Recognition of archaeal TusB by a helical minibinder

A methionine stood out from a helix of the target, the archaeal sulfurtransferase complex subunit TusB, with aliphatic side chains to one side of it and acidic ones to the other. A 66-residue minibinder was modelled against this site.

Target sequence: MGSKNGNIDIGLVITKSPFESPLLEASLKMLEDAIAQGHSGDIFLISDGVFLVKSGQKSRIANIFSKLLESCDIVIASKDHLMAAGISPEEMLENIEISESPYDDLVDQVMEKWEKVVSI

Starting binder sequence: MSRVEKILVQVIGYNIKKASKSLPPDELERIVDEHLAKNLPYIRTEEDVVHFLIELGMKLQKAMNQ

The predicted pose of the binder on its target:
Amino acid sequence: MGSKNGNIDIGLVITKSPFESPLLEASLKMLEDAIAQGHSGDIFLISDGVFLVKSGQKSRIANIFSKLLESCDIVIASKDHLMAAGISPEEMLENIEISESPYDDLVDQVMEKWEKVVSI
Amino acid sequence: MSRVEKILVQVIGYNIKKASKSLPPDELERIVDEHLAKNLPYIRTEEDVVHFLIELGMKLQKAMNQ
Repeated sequence: MGSKNGNIDIGLVITKSPFESPLLEASLKMLEDAIAQGHSGDIFLISDGVFLVKSGQKSRIANIFSKLLESCDIVIASKDHLMAAGISPEEMLENIEISESPYDDLVDQVMEKWEKVVSI
Repeated sequence: MSRVEKILVQVIGYNIKKASKSLPPDELERIVDEHLAKNLPYIRTEEDVVHFLIELGMKLQKAMNQ
């Protein structure tokens, strides 16, 4: 059940740290552009991708991600990976949903919501 | 069993559970078996499992919508 009027639901799944993914900035810009065109966008942070949630980062990627937090339908981060990364709630940006079952939730989004999925 | 292997089994089971509501058992089994045969030898990391589940989910979604 995608968006009406030709708009689509796009999921961006991020598995790699902002410090090791050369495709991350481009993928975030792609999603930003798609939302500006009227599409719906979600971000799913899992594995080392959860490092993107940390507040106070001063980089081009951090600025783009902060803007996407305001325009995405949902931004989700894996609880178990946040705990493994040592990221406390006070270190996180606001408006990020926490998933206690990230693999099941990811399957749900892919099968039921997203018409296009980009994973990095 | 390794952590990666445990997650993989969980993900396959959940994909099957969801798709079984809409797909005939023979078609479901064929899609899952083919996907597993192609990809299992190359799965090493959690990232590999994530890519595996996404591609499987898209194949199942497409089949459910025909």

All structures and outcomes here were computed, so statements about binding describe the quality of a predicted interface, untested by experiment.

Helix 1 of the binder ran along the target helix from Tyr103 to that methionine, Met111, passing the target's acidic Asp104, Asp108 and Glu112. Helix 3 covered the target's nonpolar Leu106, Val107, Val110 and Met111 and reached the strand residues Val13, Ile46, Val117 and Ser119. Each step made substitutions in the binder and was compared with the running best, initially the starting design.

Step 1. Asn15Ala + His51Asn scored above the starting design and became the running best. In helix 1, Asn15 had rested against the target's Val107, whereas alanine only grazed Val107 and Met111. In helix 3, Asn51 kept the hydrogen bond that histidine had made to the target's Ser119, without the ring's packing. Removing a polar amide from a nonpolar surface may have helped, but neither substitution was tested alone.

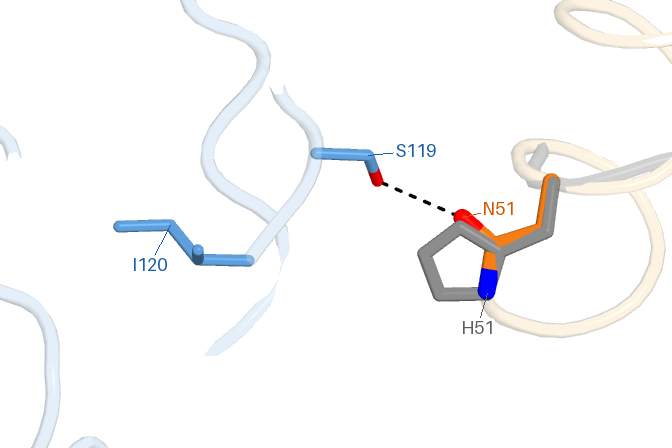
His51Asn beside target Ser119 and Ile120, with the old side chain in gray, the new one in orange and the target's residues in blue. Each close-up shows one of several predicted models, with close polar atoms joined by dashes; some don't hold up in repeat predictions, and the text doesn't count them.

Step 2. Lys18Tyr was strongly disfavored by the calculation and was dropped. The lysine had lain across the target's Val107 and Met111 and formed salt bridges with Asp108 and Glu112. Tyrosine still touched Met111 and hydrogen-bonded to Glu112, but a neutral phenol cannot form an ion pair. The loss of positive charge beside these carboxylates was the likely cause.

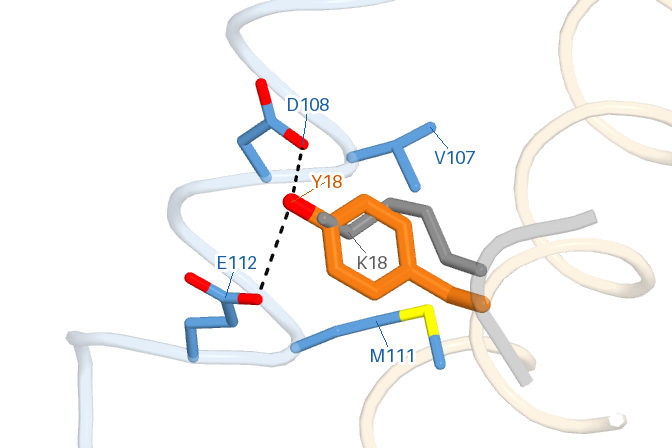
Lys18Tyr with target Val107, Asp108, Met111 and Glu112.

Step 3. Arg3Ala + Ile7Val left predicted affinity about the same, and the running best stood. Arg3 had only brushed the target's His81, and alanine made no lasting contact. Valine, like the isoleucine before it, leaned on the target's Tyr103. The arginine apparently contributed little, and a shorter branched side chain seemed sufficient for the aromatic ring.

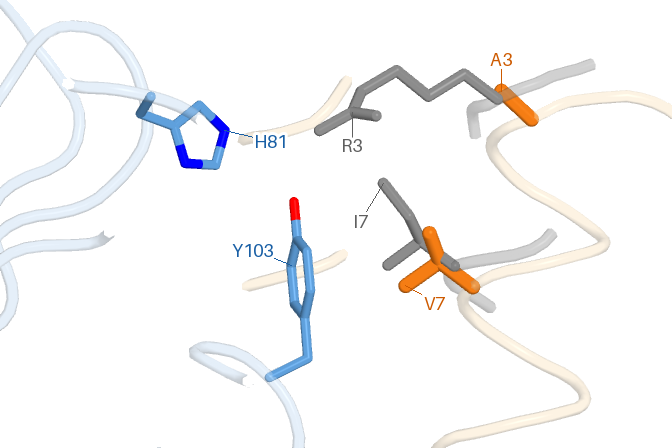
Arg3Ala + Ile7Val with target His81 and Tyr103.

Step 4. With Leu53Gln + Leu60Lys, predicted affinity decreased sharply, and the pair was discarded. Gln53 stayed against the target's Leu106 and Val107 and added a hydrogen bond to the backbone of Tyr103, while Lys60 kept the contact with the target's Met111. Both substitutions placed polar groups on nonpolar surface, and stripping water from them probably cost more than the new bond returned. Their separate shares were unknown.

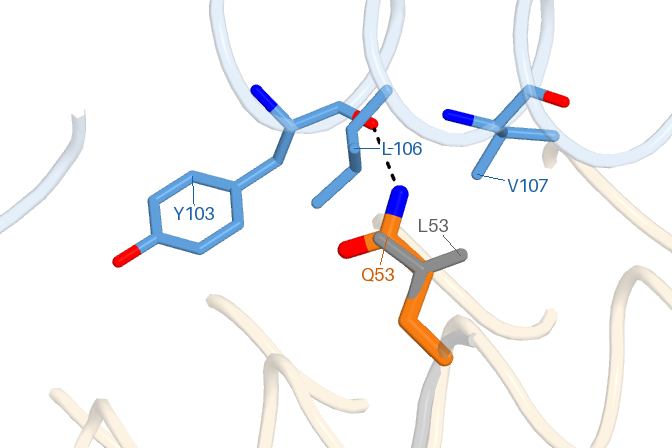
Leu53Gln with target Tyr103, Leu106 and Val107.

Step 5. Leu53Met + Gly57Ile was predicted to destabilize the complex and was not kept. Methionine preserved the leucine's contacts with the target's Leu106 and Val107. Where glycine had scarcely met the target, isoleucine pressed against Val107, Val110 and Met111. Elsewhere, binder Lys18, Ile54 and Met58 lost their packing against target Asp108, Val13 and Val110, respectively, which suggested that added bulk had wedged the surfaces apart.

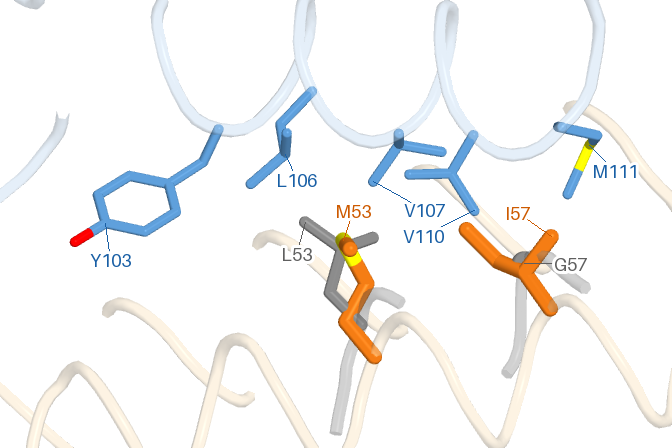
Leu53Met + Gly57Ile with target Leu106, Val107, Val110 and Met111.

Step 6. Tyr14Arg + Met58Arg scored level with the running best, which was retained. Tyr14 had hydrogen-bonded to the target's Asp108, and arginine formed salt bridges with both Asp104 and Asp108. Arg58, however, gave up the methionine's contact with the target's Val110, and binder Gln61 lost its hydrogen bond to the backbone of target Trp114. A gain at one position may have offset a loss at the other.

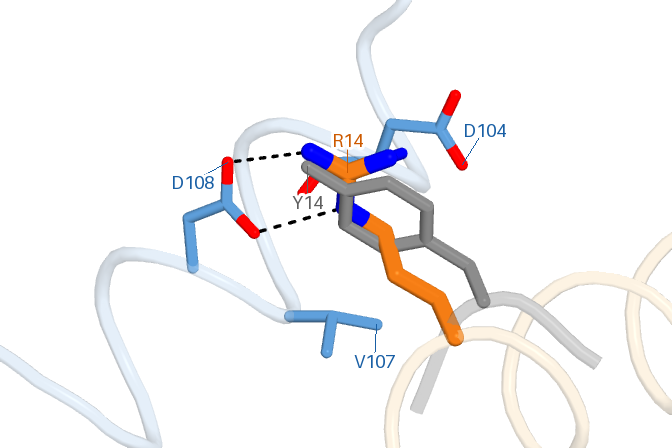
Tyr14Arg with target Asp104, Val107 and Asp108.

Step 7. Leu60Met was neither favored nor disfavored by the calculation, and leucine stayed. Either side chain lay against the target's Met111, and some nonpolar contacts shifted elsewhere along helix 3. Being similar in size and hydrophobicity, the two residues appeared interchangeable here.

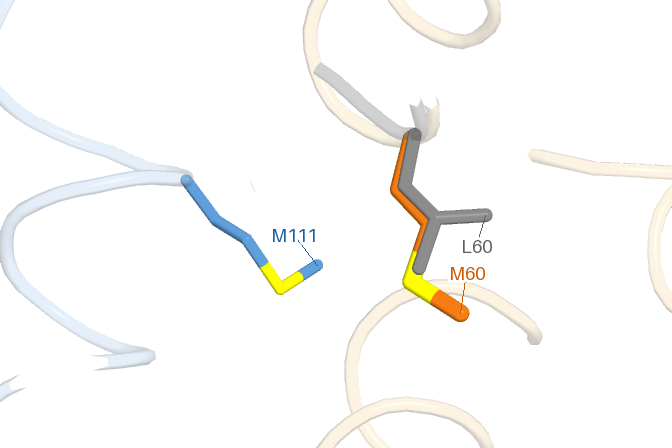
Leu60Met beside target Met111.

Step 8. Arg3Lys + Ala19Ser made no appreciable difference to predicted affinity and was set aside. Lysine lost the arginine's faint contact with the target's His81, and serine, like alanine, only skimmed the target's Met111. Both positions lay at the rim of the interface, where conservative substitutions would be expected to matter little.

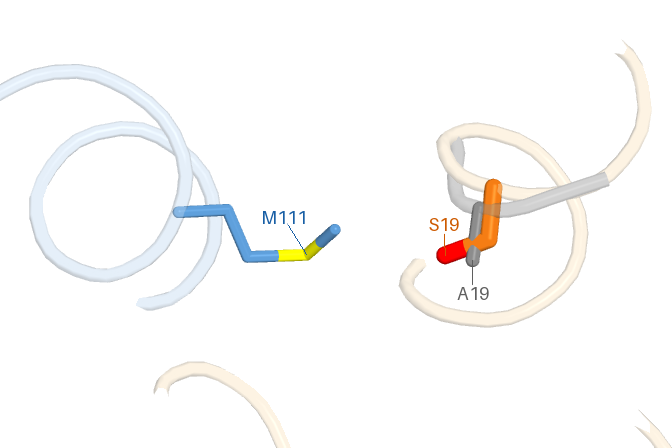
Ala19Ser beside target Met111.

Step 9. Arg3Tyr + Ala15Asn scored far below the running best and was rejected. Tyr3 traded a glancing contact with the target's His81 for one with Tyr103. The restored Asn15 again sat against the target's Val107, while binder Tyr14 lost its packing with Val107 and binder Lys18 its packing with Glu112. Together with step 1, this hinted that an amide at position 15 disturbed its neighbors, although a penalty from Tyr3 could not be excluded.

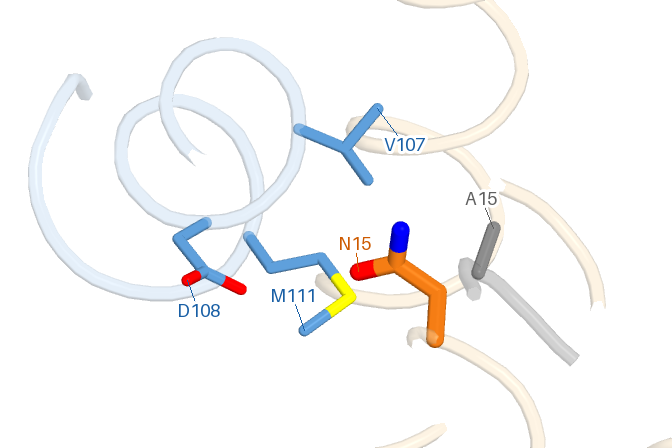
Ala15Asn with target Val107, Asp108 and Met111.

Step 10. With Arg3Lys alone, predicted affinity was essentially unchanged, so arginine remained. The light touch on the target's His81 disappeared and no other contact changed. As in steps 3 and 8, that contact seemed dispensable.

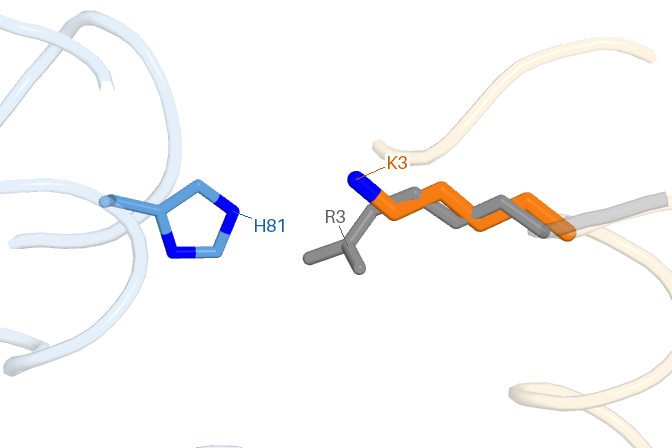
Arg3Lys near target His81.

Step 11. Val50Met + Ile54Arg was predicted to destabilize the complex severely and was abandoned. Val50 had fitted against the target's Thr15 and Ile46, and Ile54 against Val13 and Val117. The variant could not be placed reliably on the target, so its contacts were unknown. A charge among the strand valines, a longer side chain at position 50, or both could plausibly have spoiled the fit.

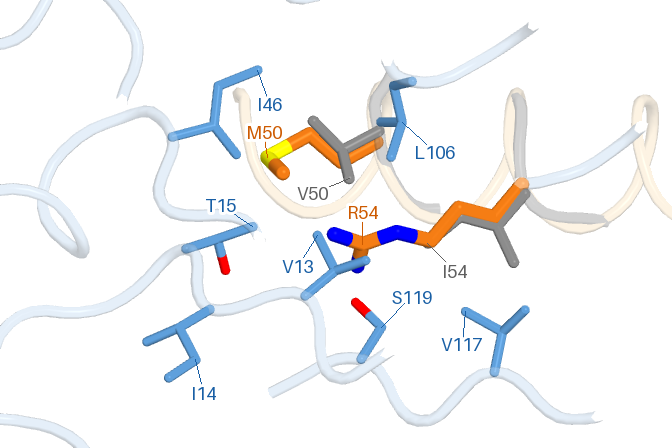
Val50Met + Ile54Arg laid onto the earlier design's pose, with target Val13, Thr15, Ile46 and Val117.

Step 12. Ile7Val by itself scored about the same as the running best and was not adopted. Valine maintained the contact with the target's Tyr103, as it had in step 3. The extra carbon of isoleucine seemed to add little against this ring.

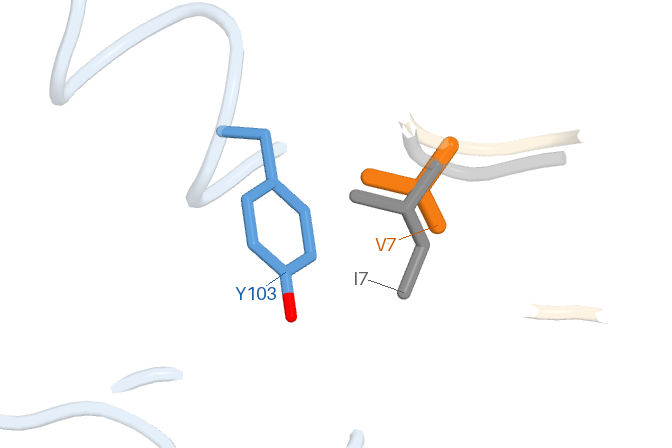
Ile7Val beside target Tyr103.

Step 13. Predicted affinity held steady with Glu47Thr, and the running best was unchanged. Glutamate had hardly reached the target's Thr15, whereas threonine settled against it and formed a hydrogen bond. The contacts did not explain the lack of gain, though a hydrogen bond that merely replaces one to water often yields little.

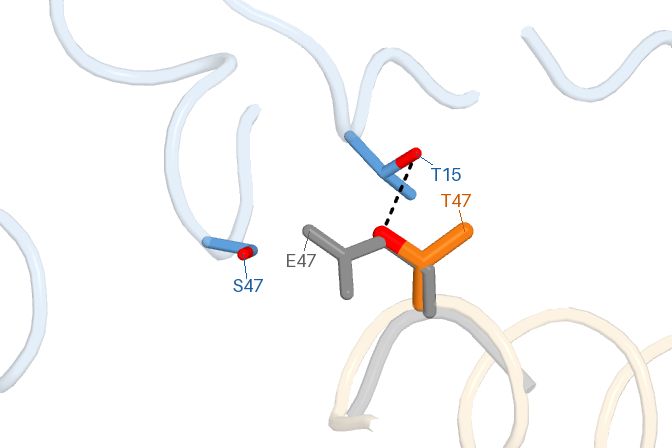
Glu47Thr with target Thr15 and Ser47.

Step 14. Tyr14Arg alone increased predicted affinity and was carried into the running best. Arginine kept the tyrosine's packing against the target's Asp104 and Val107 and replaced the hydrogen bond to Asp108 with a salt bridge. Binder Val11 and Val50 also gained contacts with target Val107 and Leu106, respectively. A cation on a long aliphatic stem probably suited this mixed acidic and nonpolar surface. The result implied that Met58Arg had cancelled the benefit in step 6.

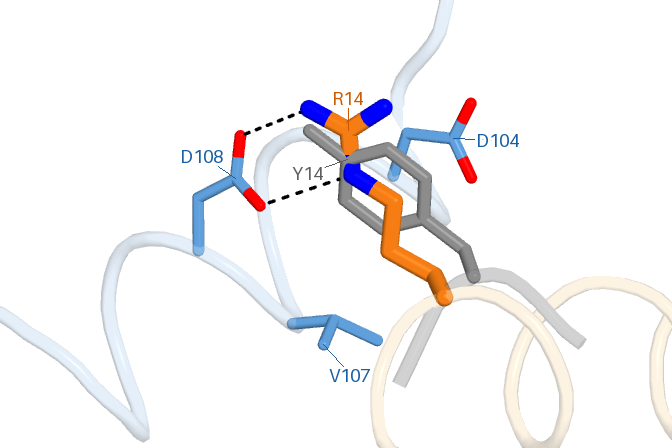
Tyr14Arg among target Asp104, Val107 and Asp108.

Step 15. Ile7Leu scored on a par with the new running best and did not replace it. Leucine met the target's Tyr103 just as isoleucine and valine had. This contact appeared indifferent to the branching of the aliphatic side chain.

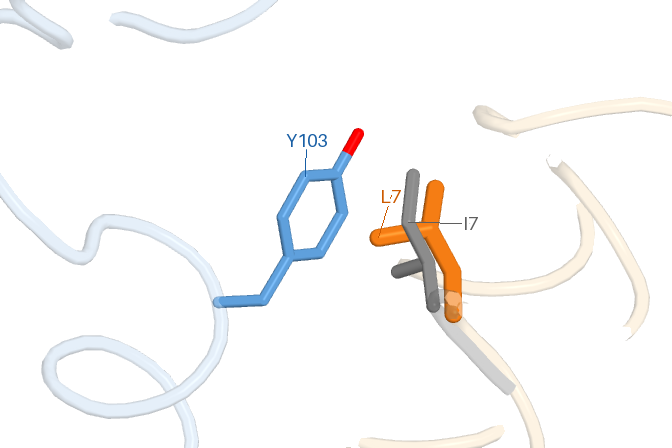
Ile7Leu beside target Tyr103.

Step 16. For Gly57Ser, predicted affinity was lower, and glycine was kept. Serine bore against the target's Val110 and Met111, which glycine had only just reached, and binder Val50 lost its contact with target Leu106. As in step 5, a side chain at position 57 came with more contact locally and less elsewhere. The absence of a side chain probably let helix 3 lie close to the target.

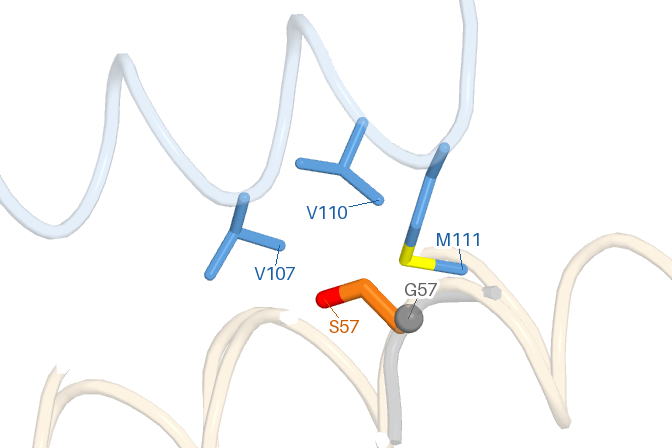
Gly57Ser with target Val107, Val110 and Met111.

Step 17. Ile7Leu + Gln61Ala was predicted neither to stabilize nor to destabilize the complex, and it was not taken up. Leu7 again lay against the target's Tyr103. Ala61 still touched the target's Met111 but lost the glutamine's hydrogen bonds to the backbone of Val110 and Trp114. Since Ile7Leu alone had been neutral, those bonds seemed to bring little net benefit.

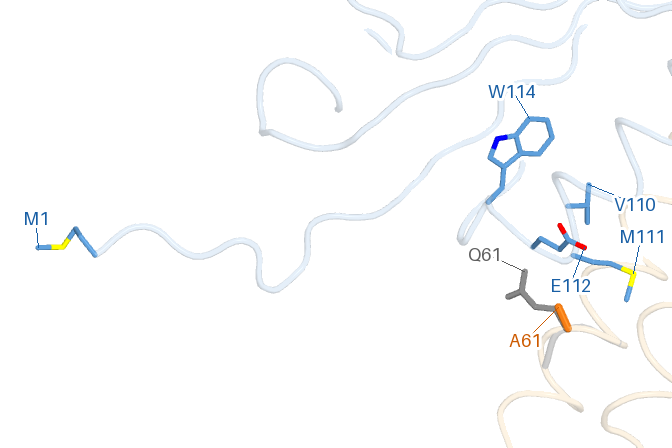
Gln61Ala with target Val110, Met111, Glu112 and Trp114.

The best design overall came from step 14 and carried Tyr14Arg + Asn15Ala + His51Asn. Its predicted affinity was far higher than that of the starting design, and its interface was modelled with confidence.

Final binder sequence: MSRVEKILVQVIGRAIKKASKSLPPDELERIVDEHLAKNLPYIRTEEDVVNFLIELGMKLQKAMNQ

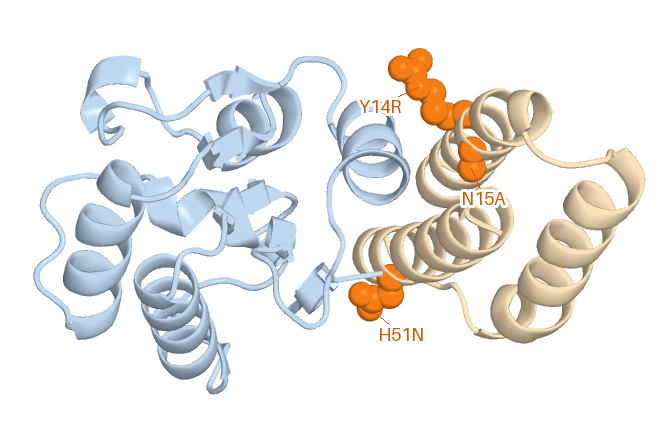
The whole final complex, with the target in pale blue, the binder in pale orange and the side chains that differ from the start as orange spheres.

Against TusB, the predictions favored a close nonpolar fit bordered by positive charge. On helix 1, they preferred long cationic side chains, with Arg14 paired to the target's Asp108 and Lys18 to Asp108 and Glu112. Each preference was supported by a single substitution. A small Ala15 facing the target's Val107 and an Asn51 bonded to the target's Ser119 were favored as a pair. Binder position 7 accepted isoleucine, valine or leucine against the target's Tyr103.

On helix 3, the favored designs kept nonpolar side chains throughout the core: Val50 and Ile54 over the target's strands, Leu53 on Leu106 and Val107, Met58 on Val110, and leucine or methionine at position 60 on Met111. Glycine was preferred at position 57. Hydrogen bonds gained at binder position 47 or lost at position 61 made little predicted difference. The calculation argued against removing the charge at position 18, adding bulk at position 57 and, on the evidence of paired substitutions, putting polar or charged groups into the nonpolar face of helix 3.